The binder covers a mostly helical surface of an AsrR family transcriptional regulator from Epsilonproteobacteria, where a hydrophobic patch is bordered by charged side chains.

Target sequence: MDRLEKLATIAKALSDINRLKVVAFIDRNKEVCVCEVSDTLGFSQPLTSKYLKQLKEAGILRSKKMGKWSIFSLADNQIIQPFIEELREIELPQIKKCSRC

Starting minibinder, 93 residues: SLLRELVREAARLFIRFARKYEDKPREEKLRRAREVVEKLKEILREEKDKLSKKEAEMLLDIILFMAVAALKAAGASDEEIERAVREILEVYQ

Modelled complex:
């Protein structure tokens, strides 16, 4: 039951192509802030924040504070690690760095 | 390793489905998602006994995750998703 609930939570978080792109982007760039995701992938900042929150709550991402800003990276999640490696085939734009972060 | 290759195969099935489904009618998405689930079940059925207990449990978790994700992305009912999970668990025993 608990294991199945964890799997369902992860599956729900990854059942959207845009959230898959966010995960792939972060895997490639290691540590990113909201504006870098937003500017590079073309999502609004509110939508980007929603995606990042959903992925963090599912245990796919982690964040740390740097001043007032949150920096996101992949969590150490053994269940999804082989899946994340396969996301590297997704084509993504080159990161647009944000000096504010 | 055999586990890594099987997970890669399963992940490719799901990722290819996820990339193609966004613009398809719901009925087509469901058909394709069900095909993905059946292929995932076959991987589990054919390969689980070639793995250690720990590796087979990891494969099961990945296959459950991908099957649920495909069906949810296609708009399957909760009942269909629950049935698919039970079927996968029966394949695994």
């Amino acid at each position: 039951m608990d294991r199945l609930e964890k799997l369902a939570t992860i599956a729900k978080a990854l059942s959207d192509i845009n959230r898959l792109k966010v995960v792939a982007f972060i895997d490639r760039n290691k540590e990113v802030c909201v504006c870098e995701v937003s500017d590079t992938l073309g999502f609004s900042q509110p939508l980007t924040s929603k995606y990042l929150k959903q992925l963090k709550e599912a245990g796919i991402l982690r964040s740390k504070k740097m001043g007032k800003w949150s920096i996101f990276s992949l969590a150490d999640n053994q269940i999804i690690q082989p899946f994340i490696e396969e996301l590297r085939e997704i084509e993504l734009p080159q990161i647009k760095k944000c000096s504010r972060c | 390793s055999l586990l890594r290759e099987l997970v890669r195969e399963a992940a490719r099935l799901f990722i290819r489905f996820a990339r193609k489904y966004e613009d398809k009618p719901r009925e087509e998405k469901l058909r394709r998602a069900r095909e993905v689930v059946e292929k995932l079940k076959e991987i589990l059925r054919e390969e689980k006994d070639k793995l250690s207990k720990k590796e087979a449990e990891m494969l099961l978790d990945i296959i459950l995750f991908m099957a649920v994700a495909a069906l949810k992305a296609a708009g399957a009912s909760d009942e269909e998703i629950e049935r698919a999970v039970r079927e996968i668990l029966e394949v695994y025993q």

The binder's first helix lies across target Leu20 and the stretch from Pro82 to Glu89. Its third helix follows the target from Arg3 to Ser15. Each variant is compared with the baseline, the best design so far. All structures and binding effects here are computed, and would need experiments to confirm them.

## R19N

What does R19N do to the binder's affinity for the target?

Prediction: Nothing meaningful; affinity holds steady. Arg19, on the binder's first helix, only grazes target Ile17, and asparagine only grazes target Ile90. Binder Val85 also loses contact with target Leu4, at no apparent cost. The starting design remains the baseline.

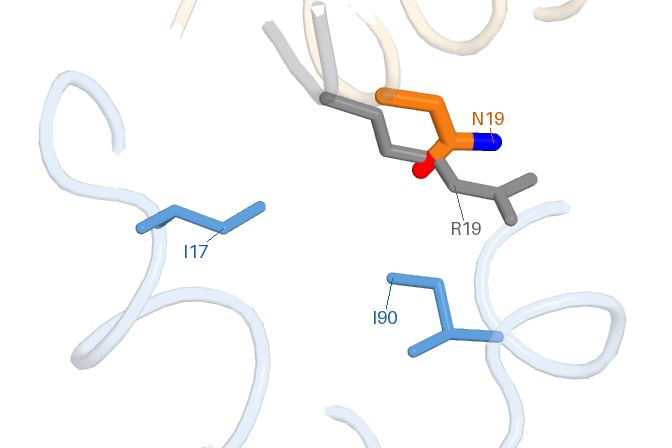
R19N beside target Ile17 and Ile90, with the old side chain in gray, the new one in orange and target residues in blue. Only one of the repeated predictions is pictured each time, with dashes for its possible hydrogen bonds; the text follows the consensus of the predictions, so the two can differ.

## F14A

Will the target be bound less tightly after F14A?

Prediction: Yes, far less tightly. Phe14, on the binder's first helix, rests against target Leu20 and Phe83. With alanine, no reliable complex emerges, probably because a methyl group cannot fill the ring's place. The swap is dropped.

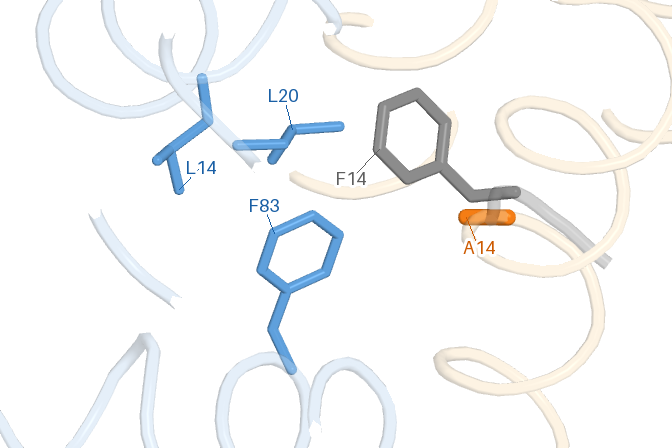
F14A with target Leu14, Leu20 and Phe83.

## K72M

What verdict would you give K72M for binding the target?

Prediction: Favourable; binding goes up. Both side chains reach from the binder's third helix to lie against target Lys12. Methionine plausibly helps by keeping that contact without bringing positive charges together. Although binder Val85 loses contact with target Leu4, this variant becomes the baseline.

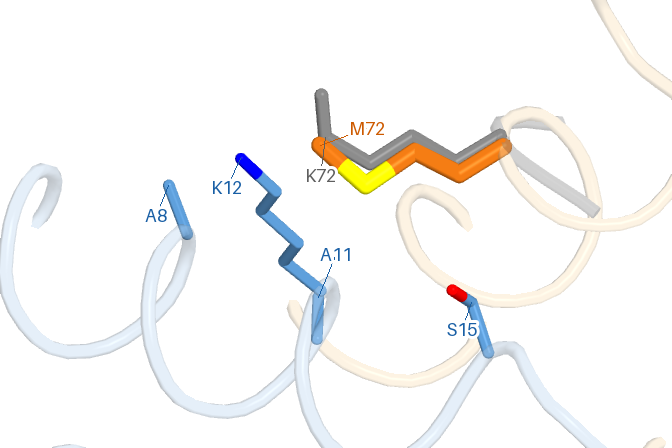
K72M with target Ala8, Ala11, Lys12 and Ser15.

## V7E+D61E

What does V7E+D61E do to affinity?

Prediction: It lowers it sharply. In the baseline, binder Val7 sits against target Pro82, while binder Asp61 forms a salt bridge with target Arg3 and touches Leu7. The variant cannot be placed on the target with confidence and is dropped. Charge at a nonpolar contact may be responsible, but neither swap is tested alone.

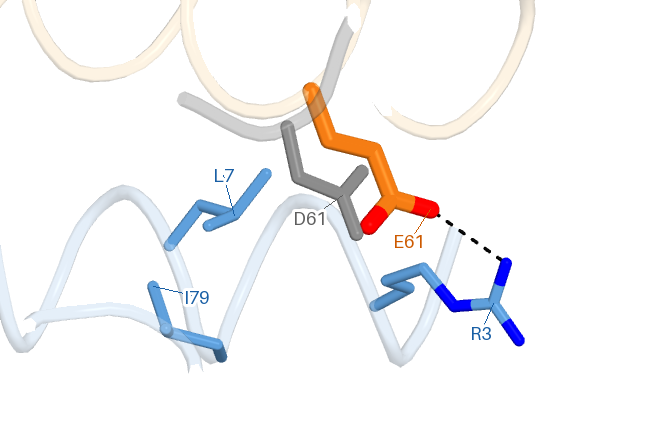
D61E with target Arg3, Leu7 and Ile79.

## E57Y

Does E57Y loosen the binder's hold on the target?

Prediction: No, it holds about as tightly. Glu57, on the binder's third helix, scarcely reaches target Arg3, whereas tyrosine leans against it and forms a hydrogen bond. The added contact brings no clear benefit, and the baseline stays.

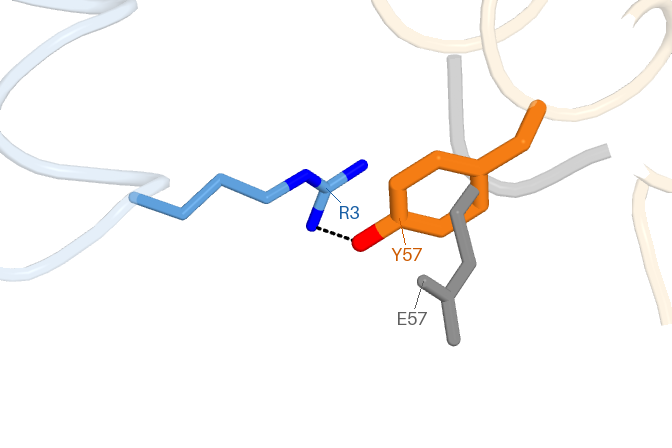
E57Y beside target Arg3.

## A69Y+M72N

What is the verdict on A69Y+M72N?

Prediction: Strongly unfavourable; binding falls a long way. On the binder's third helix, Ala69 fits against target Ala11 and Ser15. Tyrosine reaches target Leu14, Ser15, Leu20 and Phe83, with hydrogen bonds to the Leu14 backbone and, through its own backbone, to Ser15. Binder Asn72 keeps the contact with target Lys12 and adds Ser15.

Binder Val68 also meets target Ala8, and binder Asp78 forms a salt bridge with target Lys12. These gains do not explain the loss. Crowding by the ring is possible, but removing methionine may matter too. Neither swap is kept.

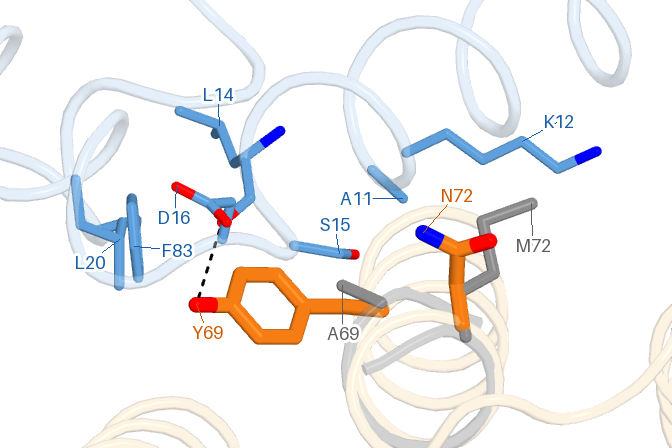
A69Y+M72N with target Ala11, Lys12, Leu14, Ser15, Asp16, Leu20 and Phe83.

## A73R

How does A73R affect affinity?

Prediction: It lowers it. Ala73, on the binder's third helix, sits against target Ser15. Arginine trades that packing for a hydrogen bond to the same residue's backbone, which may not repay the cost of confining a long, charged side chain. Alanine stays.

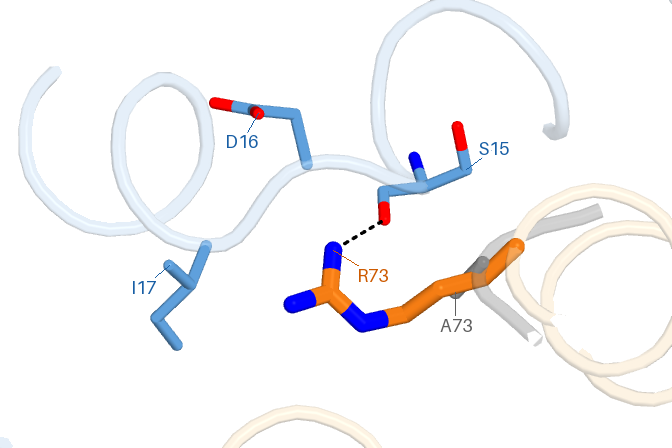
A73R with target Ser15, Asp16 and Ile17.

## A11V+F14M

Will the target be bound less tightly after A11V+F14M?

Prediction: Yes, much less tightly. Binder Ala11 normally touches target Phe83 and Glu86, next to where binder Phe14 meets target Leu20 and Phe83. The variant has no dependable bound arrangement and is set aside. Valine's branching, the loss of the aromatic ring, or both could spoil the fit.

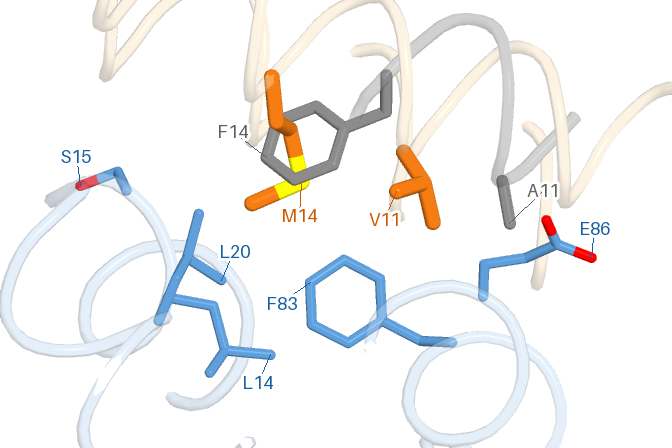
A11V+F14M with target Leu14, Ser15, Leu20, Phe83 and Glu86.

## A69L

How would you judge A69L for binding?

Prediction: Unfavourable; binding goes down. Leucine keeps alanine's contacts with target Ala11 and Ser15 and adds Leu14 and Phe83, but binder Ile15 loses its own contact with target Phe83. As with tyrosine, extra bulk here may disturb the neighbouring packing. The baseline keeps Ala69.

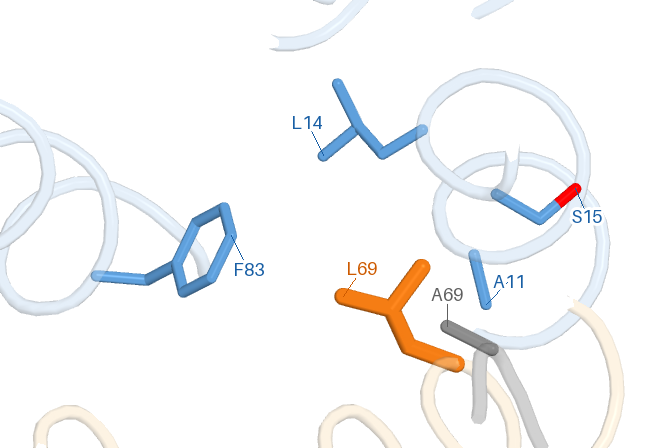
A69L with target Ala11, Leu14, Ser15 and Phe83.

## R8S+R12Q

What does R8S+R12Q do to affinity?

Prediction: Nothing meaningful. Arg8 and Arg12, on the binder's first helix, form salt bridges with target Glu86. Serine and glutamine make hydrogen bonds to it instead, suggesting that neutral polar partners suffice here. The baseline is unchanged.

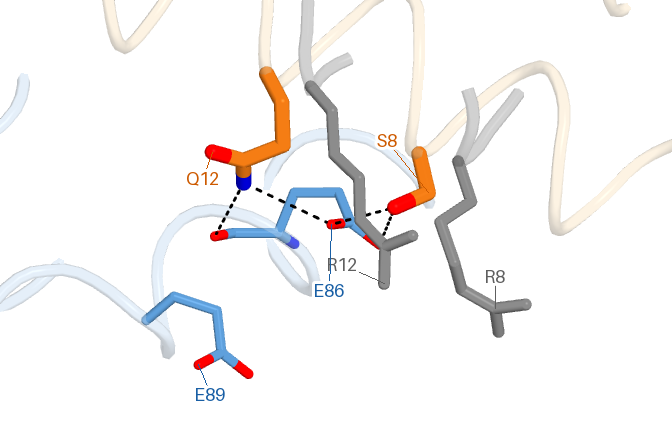
R8S+R12Q with target Glu86 and Glu89.

## D61P

Is the target held less tightly with D61P?

Prediction: Yes, far less tightly. Binder Asp61 pairs with target Arg3 and touches Leu7, but with proline no trustworthy complex is found. Proline lacks the backbone amide hydrogen that a helix uses, so it probably distorts the binder's third helix. The swap is dropped.

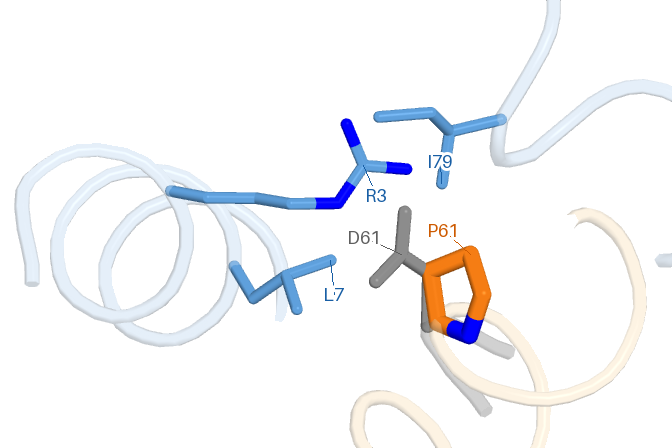
D61P with target Arg3, Leu7 and Ile79.

## F14Y+R19F

What verdict would you give F14Y+R19F?

Prediction: Favourable; binding goes up. Binder Tyr14 keeps a ring against target Phe83, gives up contact with Leu20 and forms a hydrogen bond to the backbone of target Leu14. Where binder Arg19 only brushes target Glu89, Phe19 settles against target Ile17, Leu20, Lys21 and Ile90.

Either the hydrogen bond or the covering of this largely nonpolar patch could account for the gain, so the swaps share the credit. Both join K72M in the baseline.

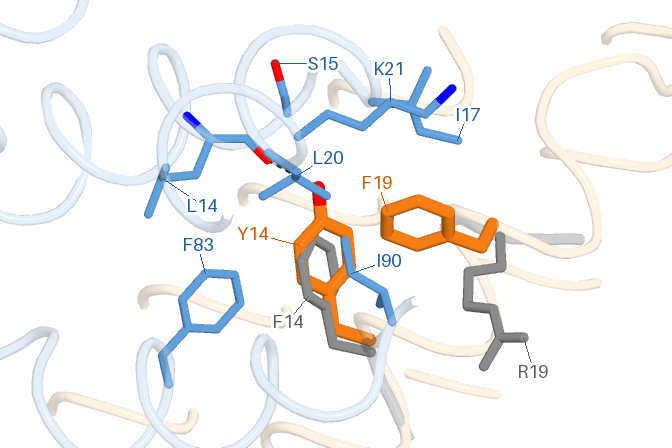
F14Y+R19F with target Leu14, Ser15, Ile17, Leu20, Lys21, Phe83 and Ile90.

## D61S

How does affinity respond to D61S?

Prediction: It holds steady. Serine gives up aspartate's contacts with target Arg3 and Leu7, and the binder shifts. Its Val7 moves from target Pro82 to Phe83, while its Arg4 and Arg8 meet target Pro82 and Glu85, respectively. Binder Ala11 leaves target Glu86, and binder Tyr14 loses its hydrogen bond. Gains and losses may cancel, making the salt bridge look dispensable. The baseline keeps Asp61.

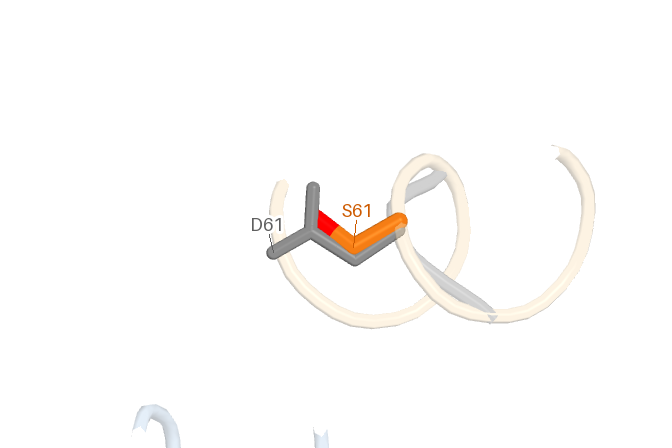
D61S, with the old binder laid onto the new pose and no target residue close enough to draw.

## A18G

Will A18G weaken binding?

Prediction: No, it stays about as strong. Ala18, on the binder's first helix, only skims target Ile17 and Leu20, and glycine skims just Ile17. Binder Phe19 loses contact with target Leu20, perhaps offset by a new salt bridge from binder Arg12 to target Glu89. The swap is not carried forward.

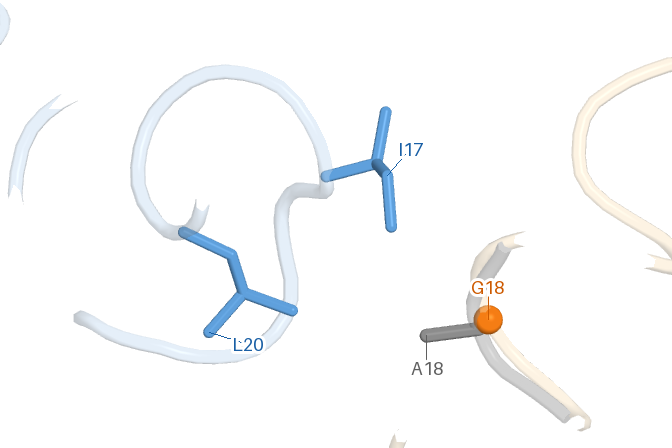
A18G with target Ile17 and Leu20.

## A11L

What is the verdict on A11L?

Prediction: Unfavourable; binding goes down. Binder Ala11 fits against target Phe83 and Glu86, whereas leucine meets target Leu14 and Phe83 and the binder shifts. Its Tyr14 loses both the hydrogen bond and the contact with target Phe83, and its Val7 moves from target Pro82 to Leu7. Binder Leu3 reaches target Leu4, while binder Arg4 approaches the like-charged target Arg3. The larger side chain seems to push the first helix out of place, and alanine stays.

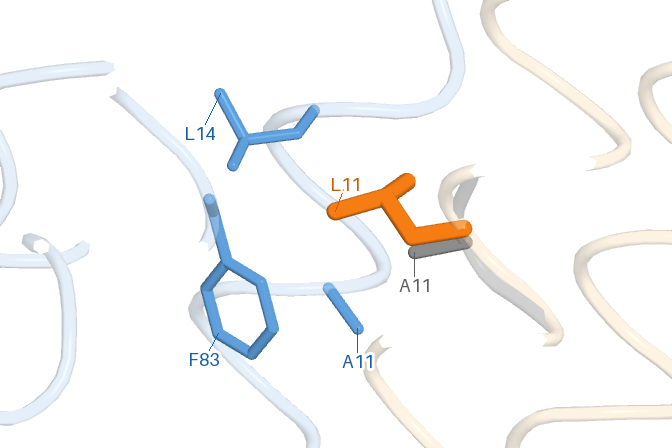
A11L with target Ala11, Leu14 and Phe83, the old binder laid onto the new pose.

## I15T

What does I15T do to affinity?

Prediction: Nothing meaningful. Ile15, on the binder's first helix, touches target Phe83, Glu86 and Leu87. The smaller, more polar threonine retains only Phe83, which suggests that the other contacts add little. The baseline stands.

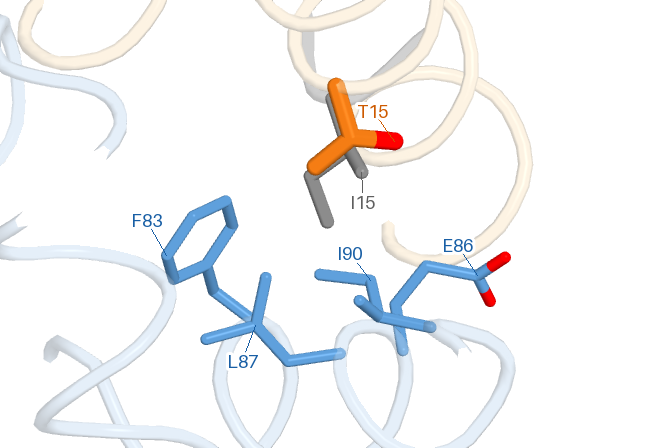
I15T with target Phe83, Glu86, Leu87 and Ile90.

## F65V

Will the target be bound less tightly after F65V?

Prediction: No, far more tightly. Phe65, on the binder's third helix, contacts target Ile10, Ala11, Leu14, Ile80 and Phe83. Valine covers a smaller area, at target Leu7, Ile10 and Ala11. Meanwhile, binder Tyr14 gains packing against target Leu14, and binder Ala69 against target Ser15. Removing the ring plausibly lets both binder helices seat better. This variant becomes the baseline.

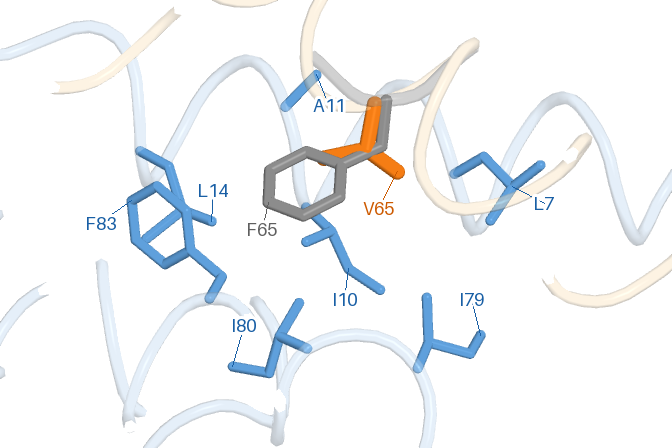
F65V with target Leu7, Ile10, Ala11, Leu14, Ile79, Ile80 and Phe83.

## What this target wants

The best design overall carries F14Y+R19F+F65V+K72M. It is predicted to bind far better than the starting design, with a confidently modelled interface.

Final sequence: SLLRELVREAARLYIRFAFKYEDKPREEKLRRAREVVEKLKEILREEKDKLSKKEAEMLLDIILVMAVAALMAAGASDEEIERAVREILEVYQ

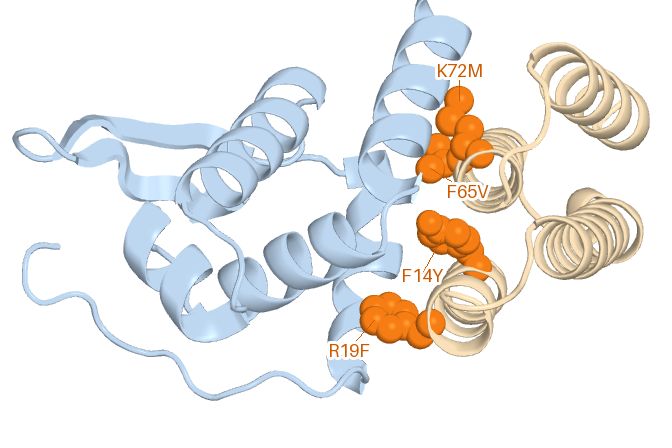
The whole final complex, with the target in pale blue, the binder in pale orange and side chains that differ from the start as orange spheres.

On the binder's first helix, the predictions favour an aromatic ring at position 14, against target Leu20 and Phe83. The preferred combination is binder Tyr14, hydrogen-bonded to the target backbone, with Phe19 covering the patch around target Ile17 and Ile90. On the third helix, they favour a compact hydrophobic valine at 65 and an uncharged methionine at 72, beside target Lys12. Alanine fares best among the residues tried at binder positions 11, 69 and 73.

Binder positions 8 and 12 accept neutral polar side chains, and 15, 18, 57 and 61 each tolerate some change. The predictions argue against stripping the ring from 14, enlarging those three alanines or putting proline at 61, and against glutamates at 7 and 61 together. Overall, they favour side chains sized to fit this surface, since extra contacts alone do not reliably improve computed binding.